Minibinder designs against a Roseiflexus response regulator receiver protein

Target, the Roseiflexus response regulator receiver protein (possibly one domain of it): MDDSTQSALILTVDVNKRNLALLTQVLHQAGYRTLSAATIAALDQALEEPISLALIDVSGFGADIWQRCQRFHERAIPLLVISARQSAALQQASIAYGARGVLVKPVIIRELLGLIRSLLQ

Starting binder: SESVVEEFKRLIQAFAKSDDEAKDARLSKRIVEVYRRIQGDDALREQLRRAAAEDPTFARDFQGTGFGQN

Predicted starting complex, target first:
């Protein structure tokens, strides 16, 4: 197992705290460390930490979430966007804010982990 | 004895009703363990699909998790 992927700190962002608990377990069982944020304020605090990758479910947030995504791009932190639906608006926003990938629900665990590993290389 | 999909249904339903952070952590750990087994087995994935089609309450609870929303 690659030591660099086991030490990586992944920020998970979702208004749904139950989904954060599930994603946290997926990542922990794969050997990653995590930070969780259910609000913009918590996300802003988490940006002070040495984050290796951000995983953001944009559902339930207003436009403010996209301005925060820009900050990950500016800091060269890989960003993955999770969404309930694929749409032209989502595609445009993802490109504009530099997302490295978009995952449409339902989340397939093997696909998510493979993409994370690829982006952290 | 309880099948893998029956256990998953029970866990999802308990998770949907939980209001305790410690219980949420324990349930989510087991949910992910069972879900990984299901996703790795074609027969179990089919059984899960049928269980959701046959039980609207379970389907709703599962869709609320982000694993089952579609």
């Amino acid at each position: 197992m690659d030591d660099s992927t086991q030490s990586a700190l992944i920020l998970t962002v979702d208004v749904n705290k139950r989904n954060l608990a599930l994603l946290t377990q997926v990542l922990h069982q794969a050997g990653y460390r995590t930070l969780s944020a259910a609000t913009i304020a918590a996300l802003d605090q988490a940006l002070e930490e040495p984050i290796s990758l951000a995983l953001i479910d944009v559902s339930g947030f207003g436009a403010d979430i996209w301005q925060r995504c820009q900050r990950f791009h500016e800091r060269a932190i890989p960003l993955l966007v999770i969404s309930a639906r694929q749409s032209a608006a989502l595609q445009q926003a993802s490109i504009a804010y530099g997302a490295r990938g978009v995952l449409v629900k339902p989340v397939i665990i093997r696909e998510l982990l493979g993409l994370i590993r690829s982006l952290l290389q | 004895s309880e099948s893998v999909v029956e256990e998953f249904k029970r866990l999802i339903q308990a998770f949907a009703k939980s209001d305790d952070e410690a219980k949420d952590a324990r349930l989510s750990k087991r949910i992910v363990e069972v879900y990984r087994r299901i996703q790795g087995d074609d027969a179990l994935r089919e059984q899960l699909r049928r269980a959701a089609a046959e039980d609207p309450t379970f389907a709703r609870d599962f869709q609320g998790t982000g694993f089952g929303q579609n």

All structures and binding outcomes described here were computed, and none was measured.

The first design made the substitution R36Y in the binder's second helix, where Arg36 lay against the target's Ile109. It ranked far lower than the starting binder, and the model could not place it reliably. A rigid aromatic ring may have fitted poorly where a flexible, charged chain had been.

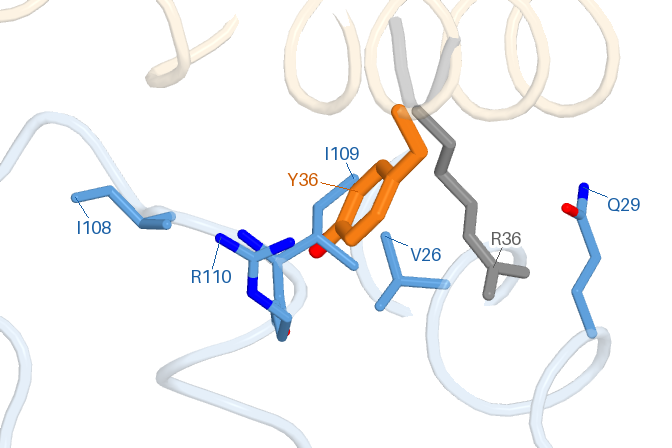
R36Y laid onto the earlier pose near the target's Ile109 and Arg110, with the old side chain gray, the new one orange and target residues blue. The close-ups each come from a single predicted structure, whose polar contacts are dashed; only those that persist from model to model count as bonds in the text.

I31P replaced an isoleucine in the same helix that touched the target's Leu22. Binding was predicted to weaken greatly, and no dependable complex emerged. Proline probably both removed a hydrophobic contact and distorted the helix, since it cannot donate a backbone hydrogen bond.

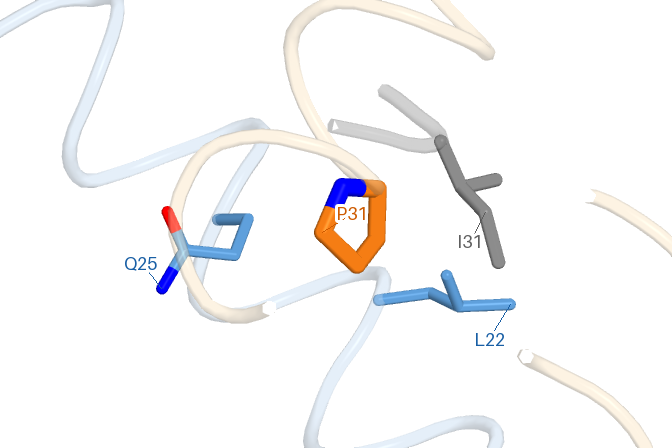
I31P laid onto the earlier pose, beside the target's Leu22 and Gln25.

E33R, Q39E and G68A came together. Glu33 had grazed the target's Gln29, Gln39 had hydrogen-bonded to the target backbone at Val107 and Ile109, and Gly68, in the binder's C-terminal loop, had brushed the target's Pro106. This design ranked higher and became the incumbent. Ala68 rested on Pro106 and made a backbone hydrogen bond with Val107, while the binder's Phe67 reached Ile109. Arg33 stayed marginal, and Glu39 only skimmed the target's Arg110. A better-seated loop could explain the gain, but no substitution was isolated.

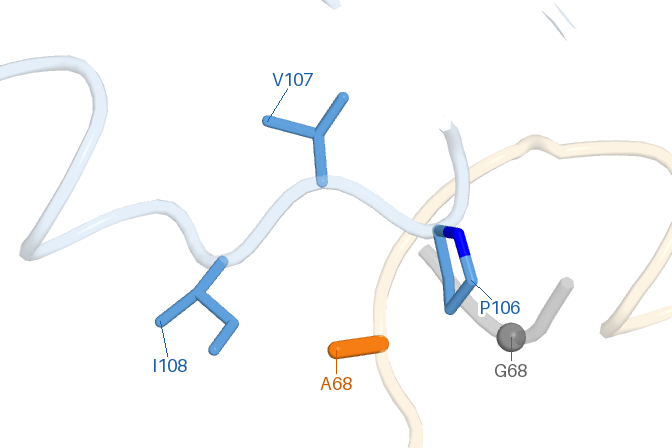
G68A with the old binder laid onto the new pose, near the target's Pro106, Val107 and Ile108.

S18D and R36I changed a loop serine lightly touching the target's Arg18 and an arginine at the edge of its Ile109 and Leu113. By the model, the design was much less likely to bind. Ile36 contacted Ile109 and the binder's Glu39 gained contacts, but Asp18 made no lasting contact and Ala68 lost its hold on the target's Pro106 and Val107. Together with R36Y, this suggested that position 36 needed more than hydrophobic bulk, although S18D may have contributed.

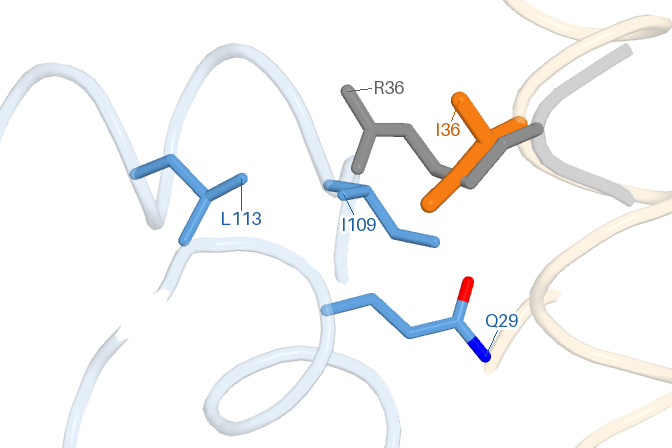
R36I beside the target's Gln29, Ile109 and Leu113.

The next design combined F15Y, D24E and G64S. Phe15, in the first helix, lay against the target's Arg18 and Leu22 and hydrogen-bonded to Arg18 through its backbone. Asp24 also touched Arg18, and the Gly64 backbone bonded to the target's Asn19. The design ranked far below the incumbent and had no trustworthy placement. Serine may have restricted a loop shape that glycine allowed, but any of the substitutions could have been responsible.

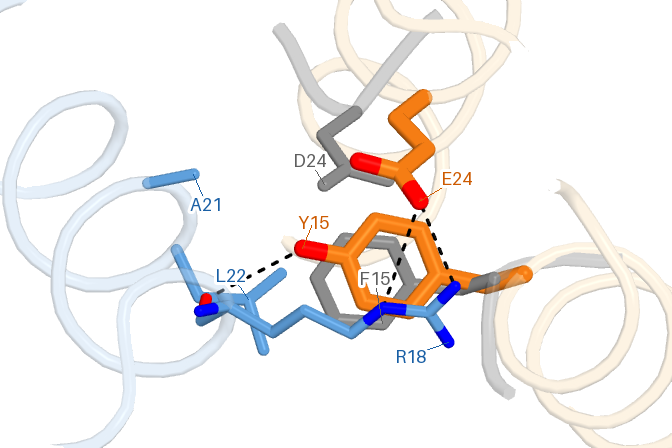
F15Y and D24E near the target's Arg18, Ala21 and Leu22.

F15D, G40E and T65Q altered that same phenylalanine, a glycine with no persistent target contact, and a loop threonine touching the target's Leu22. Predicted binding diminished sharply, and the complex could not be modelled with confidence. Putting a small, charged side chain beside Leu22 in place of a ring was a plausible cause, though it was not tested alone.

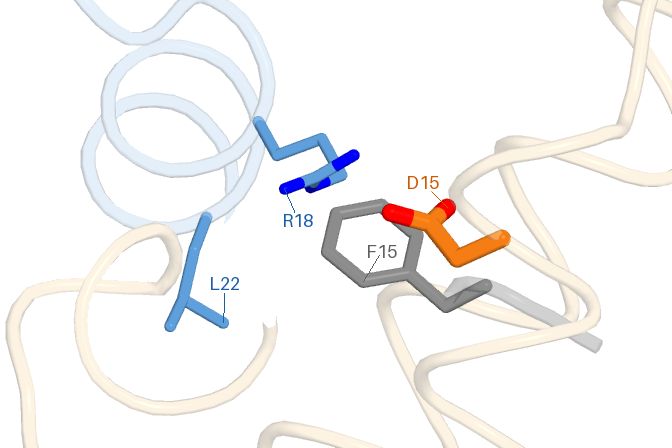
F15D beside the target's Arg18 and Leu22.

G66L added a side chain to a loop residue that had met the target only through a backbone hydrogen bond with Val107. The substitution was predicted to strengthen binding, and the design became the incumbent. Leu66 kept that bond, added one from its backbone to the target's Asn19, and nestled among Asn19, Leu22, Leu23 and Val107. The binder's Glu39 also engaged the target's Ile108, Ile109 and Arg110 backbone, while Ala68 lost its contacts. Leucine probably filled a hydrophobic hollow that glycine had left empty.

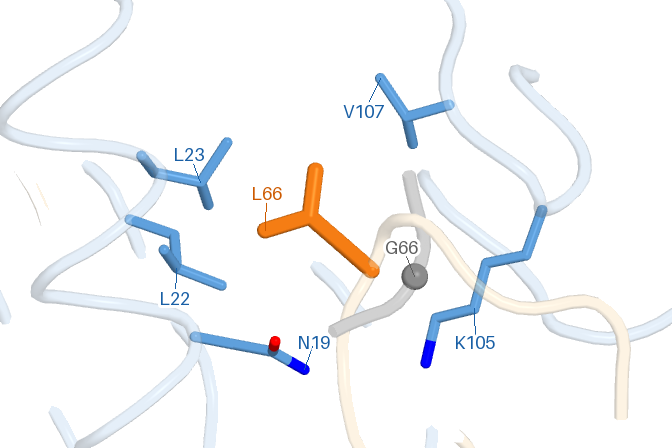
G66L among the target's Asn19, Leu22, Leu23 and Val107.

F15Y and K29R changed the ring lying against the target's Arg18 and Leu22, and a second-helix lysine that touched its Gln25 and made a backbone hydrogen bond to its Gln29. The ranking was essentially unchanged, so the incumbent stayed. Tyr15 preserved the ring's contacts and bonded to the Arg18 backbone, while Arg29 kept only Gln25. Position 15 apparently accepted either ring, which made D24E or G64S the likelier cause of the earlier drop.

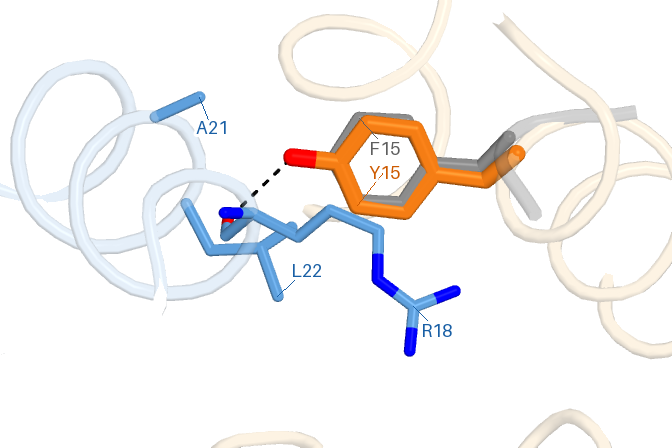
F15Y beside the target's Arg18, Ala21 and Leu22.

K29S shortened the same lysine next to the target's Gln25 and Gln29. The design was about as likely to bind as the incumbent, by the model, and was not kept. Ser29 retained both contacts and added a hydrogen bond to Gln29. With lysine, arginine and serine all faring alike, this position seemed to demand neither length nor charge.

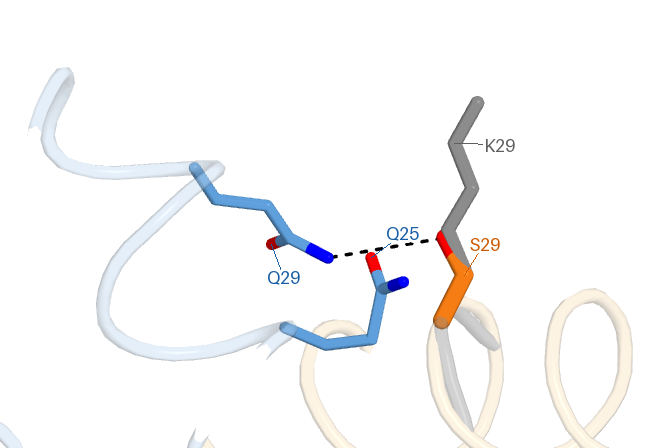
K29S beside the target's Gln25 and Gln29.

F15L, R33Q and Q69L replaced the ring at the target's Arg18 and Leu22, an arginine grazing its Gln29, and a loop glutamine resting on its Pro106. The design ranked much lower. The binder shifted, none of the new residues held a contact, and its Val32 came away from Leu22. Leucine may have been a poor stand-in for a flat ring at position 15, but the other substitutions could share the blame.

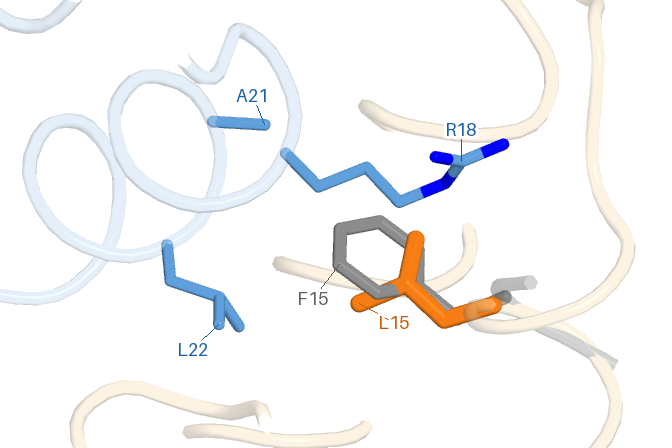
F15L near the target's Arg18, Ala21 and Leu22.

S18Q and V32G changed a serine whose backbone bonded to the target's Arg18 and a second-helix valine set against its Leu22, Gln25 and Val26. The pair was predicted to weaken binding severely, leaving no reliable arrangement of the chains. Glycine would strip away central hydrophobic contacts and could loosen the helix, making V32G the more obvious suspect.

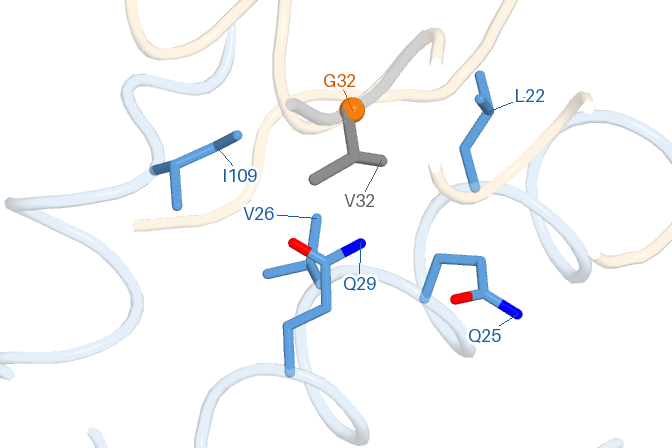
V32G laid onto the earlier pose, facing the target's Leu22, Gln25 and Val26.

L66M and A68V involved the leucine among the target's Asn19, Leu22, Leu23 and Val107, and an alanine just brushing its Lys105 and Pro106. This design ranked lower than the incumbent. Met66 kept the backbone bonds and hydrophobic neighbours but no longer lay against Asn19, and Val68 remained peripheral. The binder's Tyr35 and Phe67 left the target's Ile109, and its Gln69 left Pro106, so either substitution may have unsettled the loop.

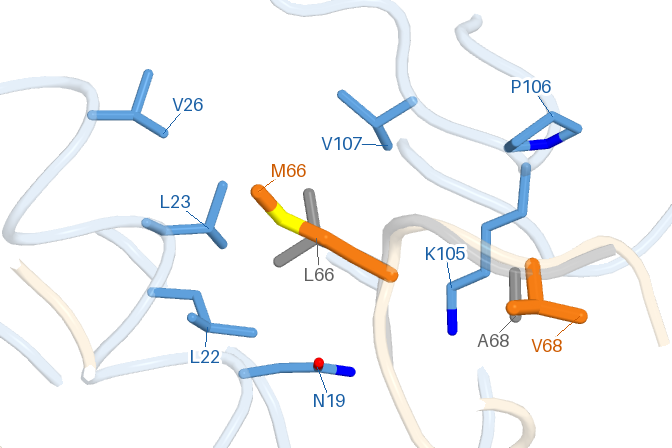
L66M and A68V near the target's Asn19, Leu22, Leu23, Pro106 and Val107.

A16R, Y35F and A68N altered an alanine whose backbone bonded to the target's Arg18, a tyrosine touching its Ile109, and the alanine near its Lys105 and Pro106. The model judged the design less likely to bind. Phe35 still met Ile109 and Asn68 hardly reached Pro106. Arg16 kept the backbone bond but brought a positive charge close to Arg18, and that repulsion may have contributed.

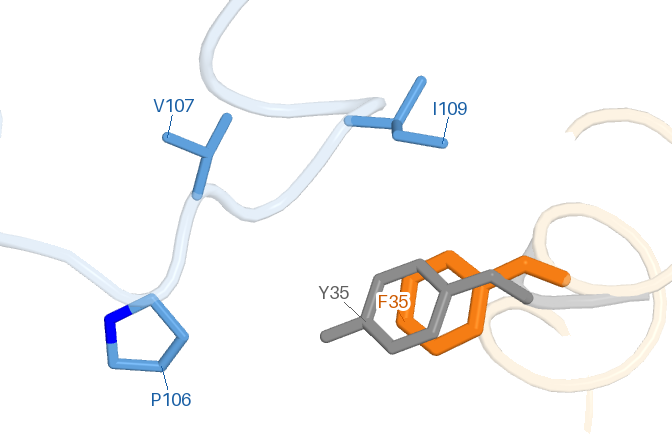
Y35F near the target's Pro106, Val107 and Ile109.

G64H and A68L enlarged a glycine whose backbone bonded to the target's Asn16 and Asn19, along with the alanine at the fringe of its Lys105 and Pro106. Predicted binding diminished. The binder sat differently, with His64 bonding to the target's Gln25 and Leu68 contacting Lys105 and Pro106. As with G64S, losing glycine may have disfavoured the original loop shape, though neither substitution at 64 was made alone.

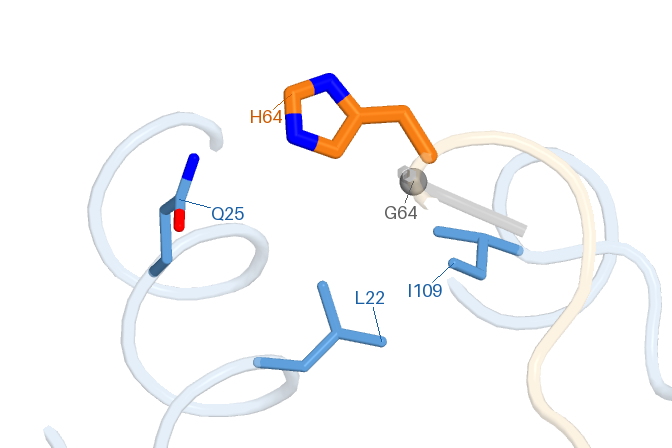
G64H with the old binder laid onto the new pose, near the target's Leu22, Gln25 and Ile109.

S28P and T57E changed a second-helix serine touching the target's Ala21 and Leu22, and a fourth-helix threonine with no lasting target contact. They were predicted to boost binding, and this design became the incumbent. Pro28 lay against the target's Ala21 and Gln25, while Glu57 stayed out of contact. In the preceding loop, the binder's Ser18 and Asp20 gained contacts with the target's Arg18, and its Glu21 formed a salt bridge with the target's Lys17. Proline is easier to accommodate near the start of a helix than further in, as at position 31, and may have steadied this loop. An indirect effect of T57E could not be excluded.

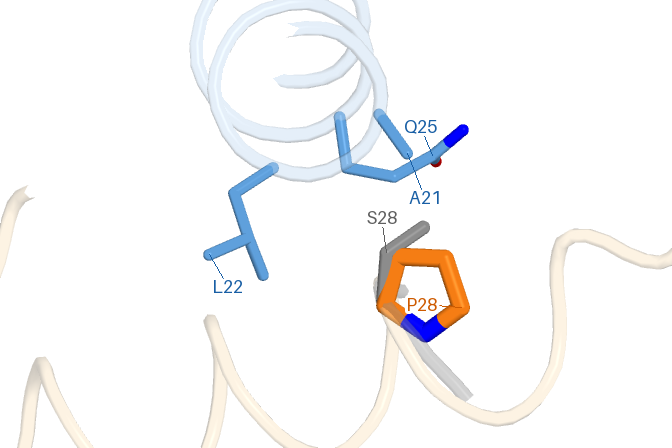
S28P beside the target's Ala21, Leu22 and Gln25.

D20N removed the charge from the loop aspartate lying against the target's Arg18. It left the ranking about level, and the incumbent was retained. Asn20 made only faint contact with Arg18, suggesting that this interaction contributed little.

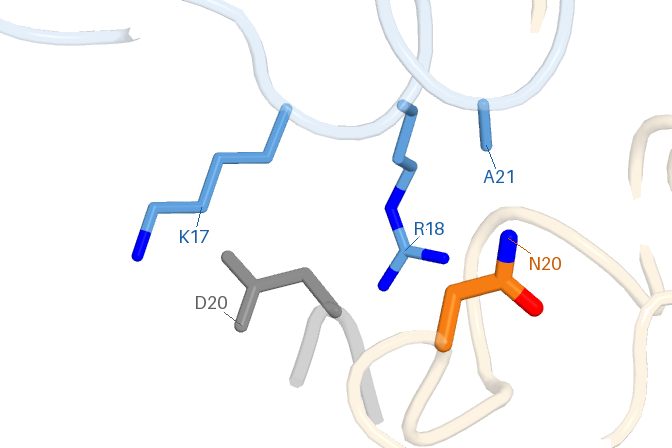
D20N near the target's Lys17, Arg18 and Ala21.

E39S and A68V shortened a glutamate that touched the target's Ile108 and Ile109 and bonded to its backbone at Ile109 and Arg110, and enlarged the alanine near its Lys105 and Pro106. The design ranked lower. It adopted another pose, in which Ser39 had no stable contact and Val68 stayed marginal. Serine was probably too short to reach the target backbone, although A68V had now appeared in two lower-ranked designs.

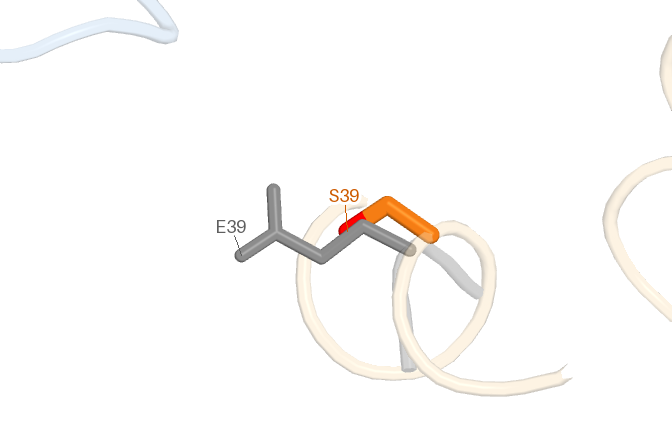
E39S with the old binder laid onto the new pose, with no target residue close enough to be drawn.

D19W and L66S replaced a loop aspartate grazing the target's Arg18 and the leucine seated against its Asn19, Leu23 and Val107. By the model, binding became far less likely, and no credible complex was found. Small, polar serine would vacate the hollow that leucine had filled. Because earlier designs had managed with glycine there, serine's polarity or the bulky Trp19 probably added to the loss.

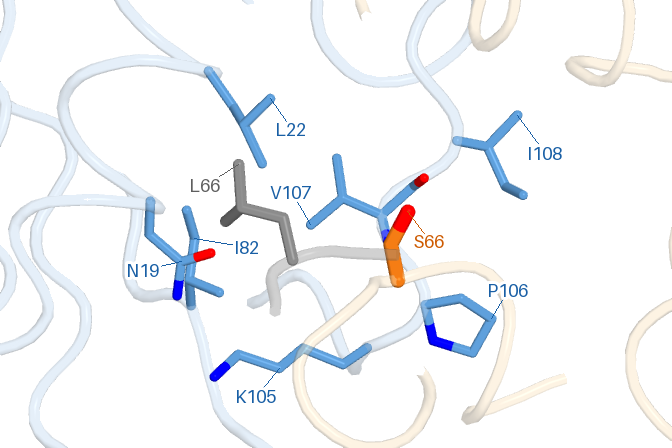
L66S laid onto the earlier pose, near the target's Asn19, Leu22 and Val107.

The best design overall carried S28P, E33R, Q39E, T57E, G66L and G68A. It ranked far higher than the starting binder, and its interface was predicted with confidence.

Final binder: SESVVEEFKRLIQAFAKSDDEAKDARLPKRIVRVYRRIEGDDALREQLRRAAAEDPEFARDFQGTLFAQN

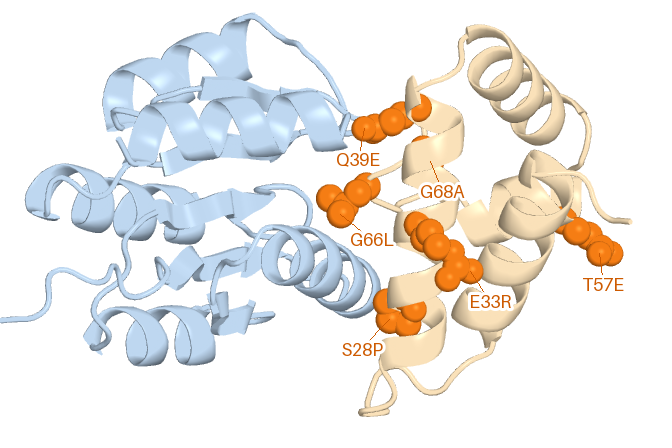
The final complex, with the target pale blue, the binder pale orange and side chains that differ from the start shown as orange spheres.

The predictions favoured a binder that covered the target's hydrophobic surface at Leu22, Leu23, Val26, Val107 and Ile109. The clearest gain came from leucine at binder position 66, supported by an aromatic ring at 15, aliphatic side chains at 31 and 32, and Tyr35 and Phe67 against Ile109. Around that core, the model preferred arginine at 36, a long polar side chain such as glutamate at 39 to reach the target backbone, and glycine at 64 beside the target's Asn16 and Asn19. Proline at 28 accompanied closer contact between the binder's polar loop and the target's Lys17 and Arg18, while binder positions 20 and 29 tolerated the polar replacements tried.

The predictions disfavoured proline at 31 and tyrosine at 36. On weaker evidence from combined substitutions, they also argued against losing the ring at 15, shrinking residues 32, 39 or 66, enlarging Gly64 or Ala68, and placing positive charge beside the target's Arg18.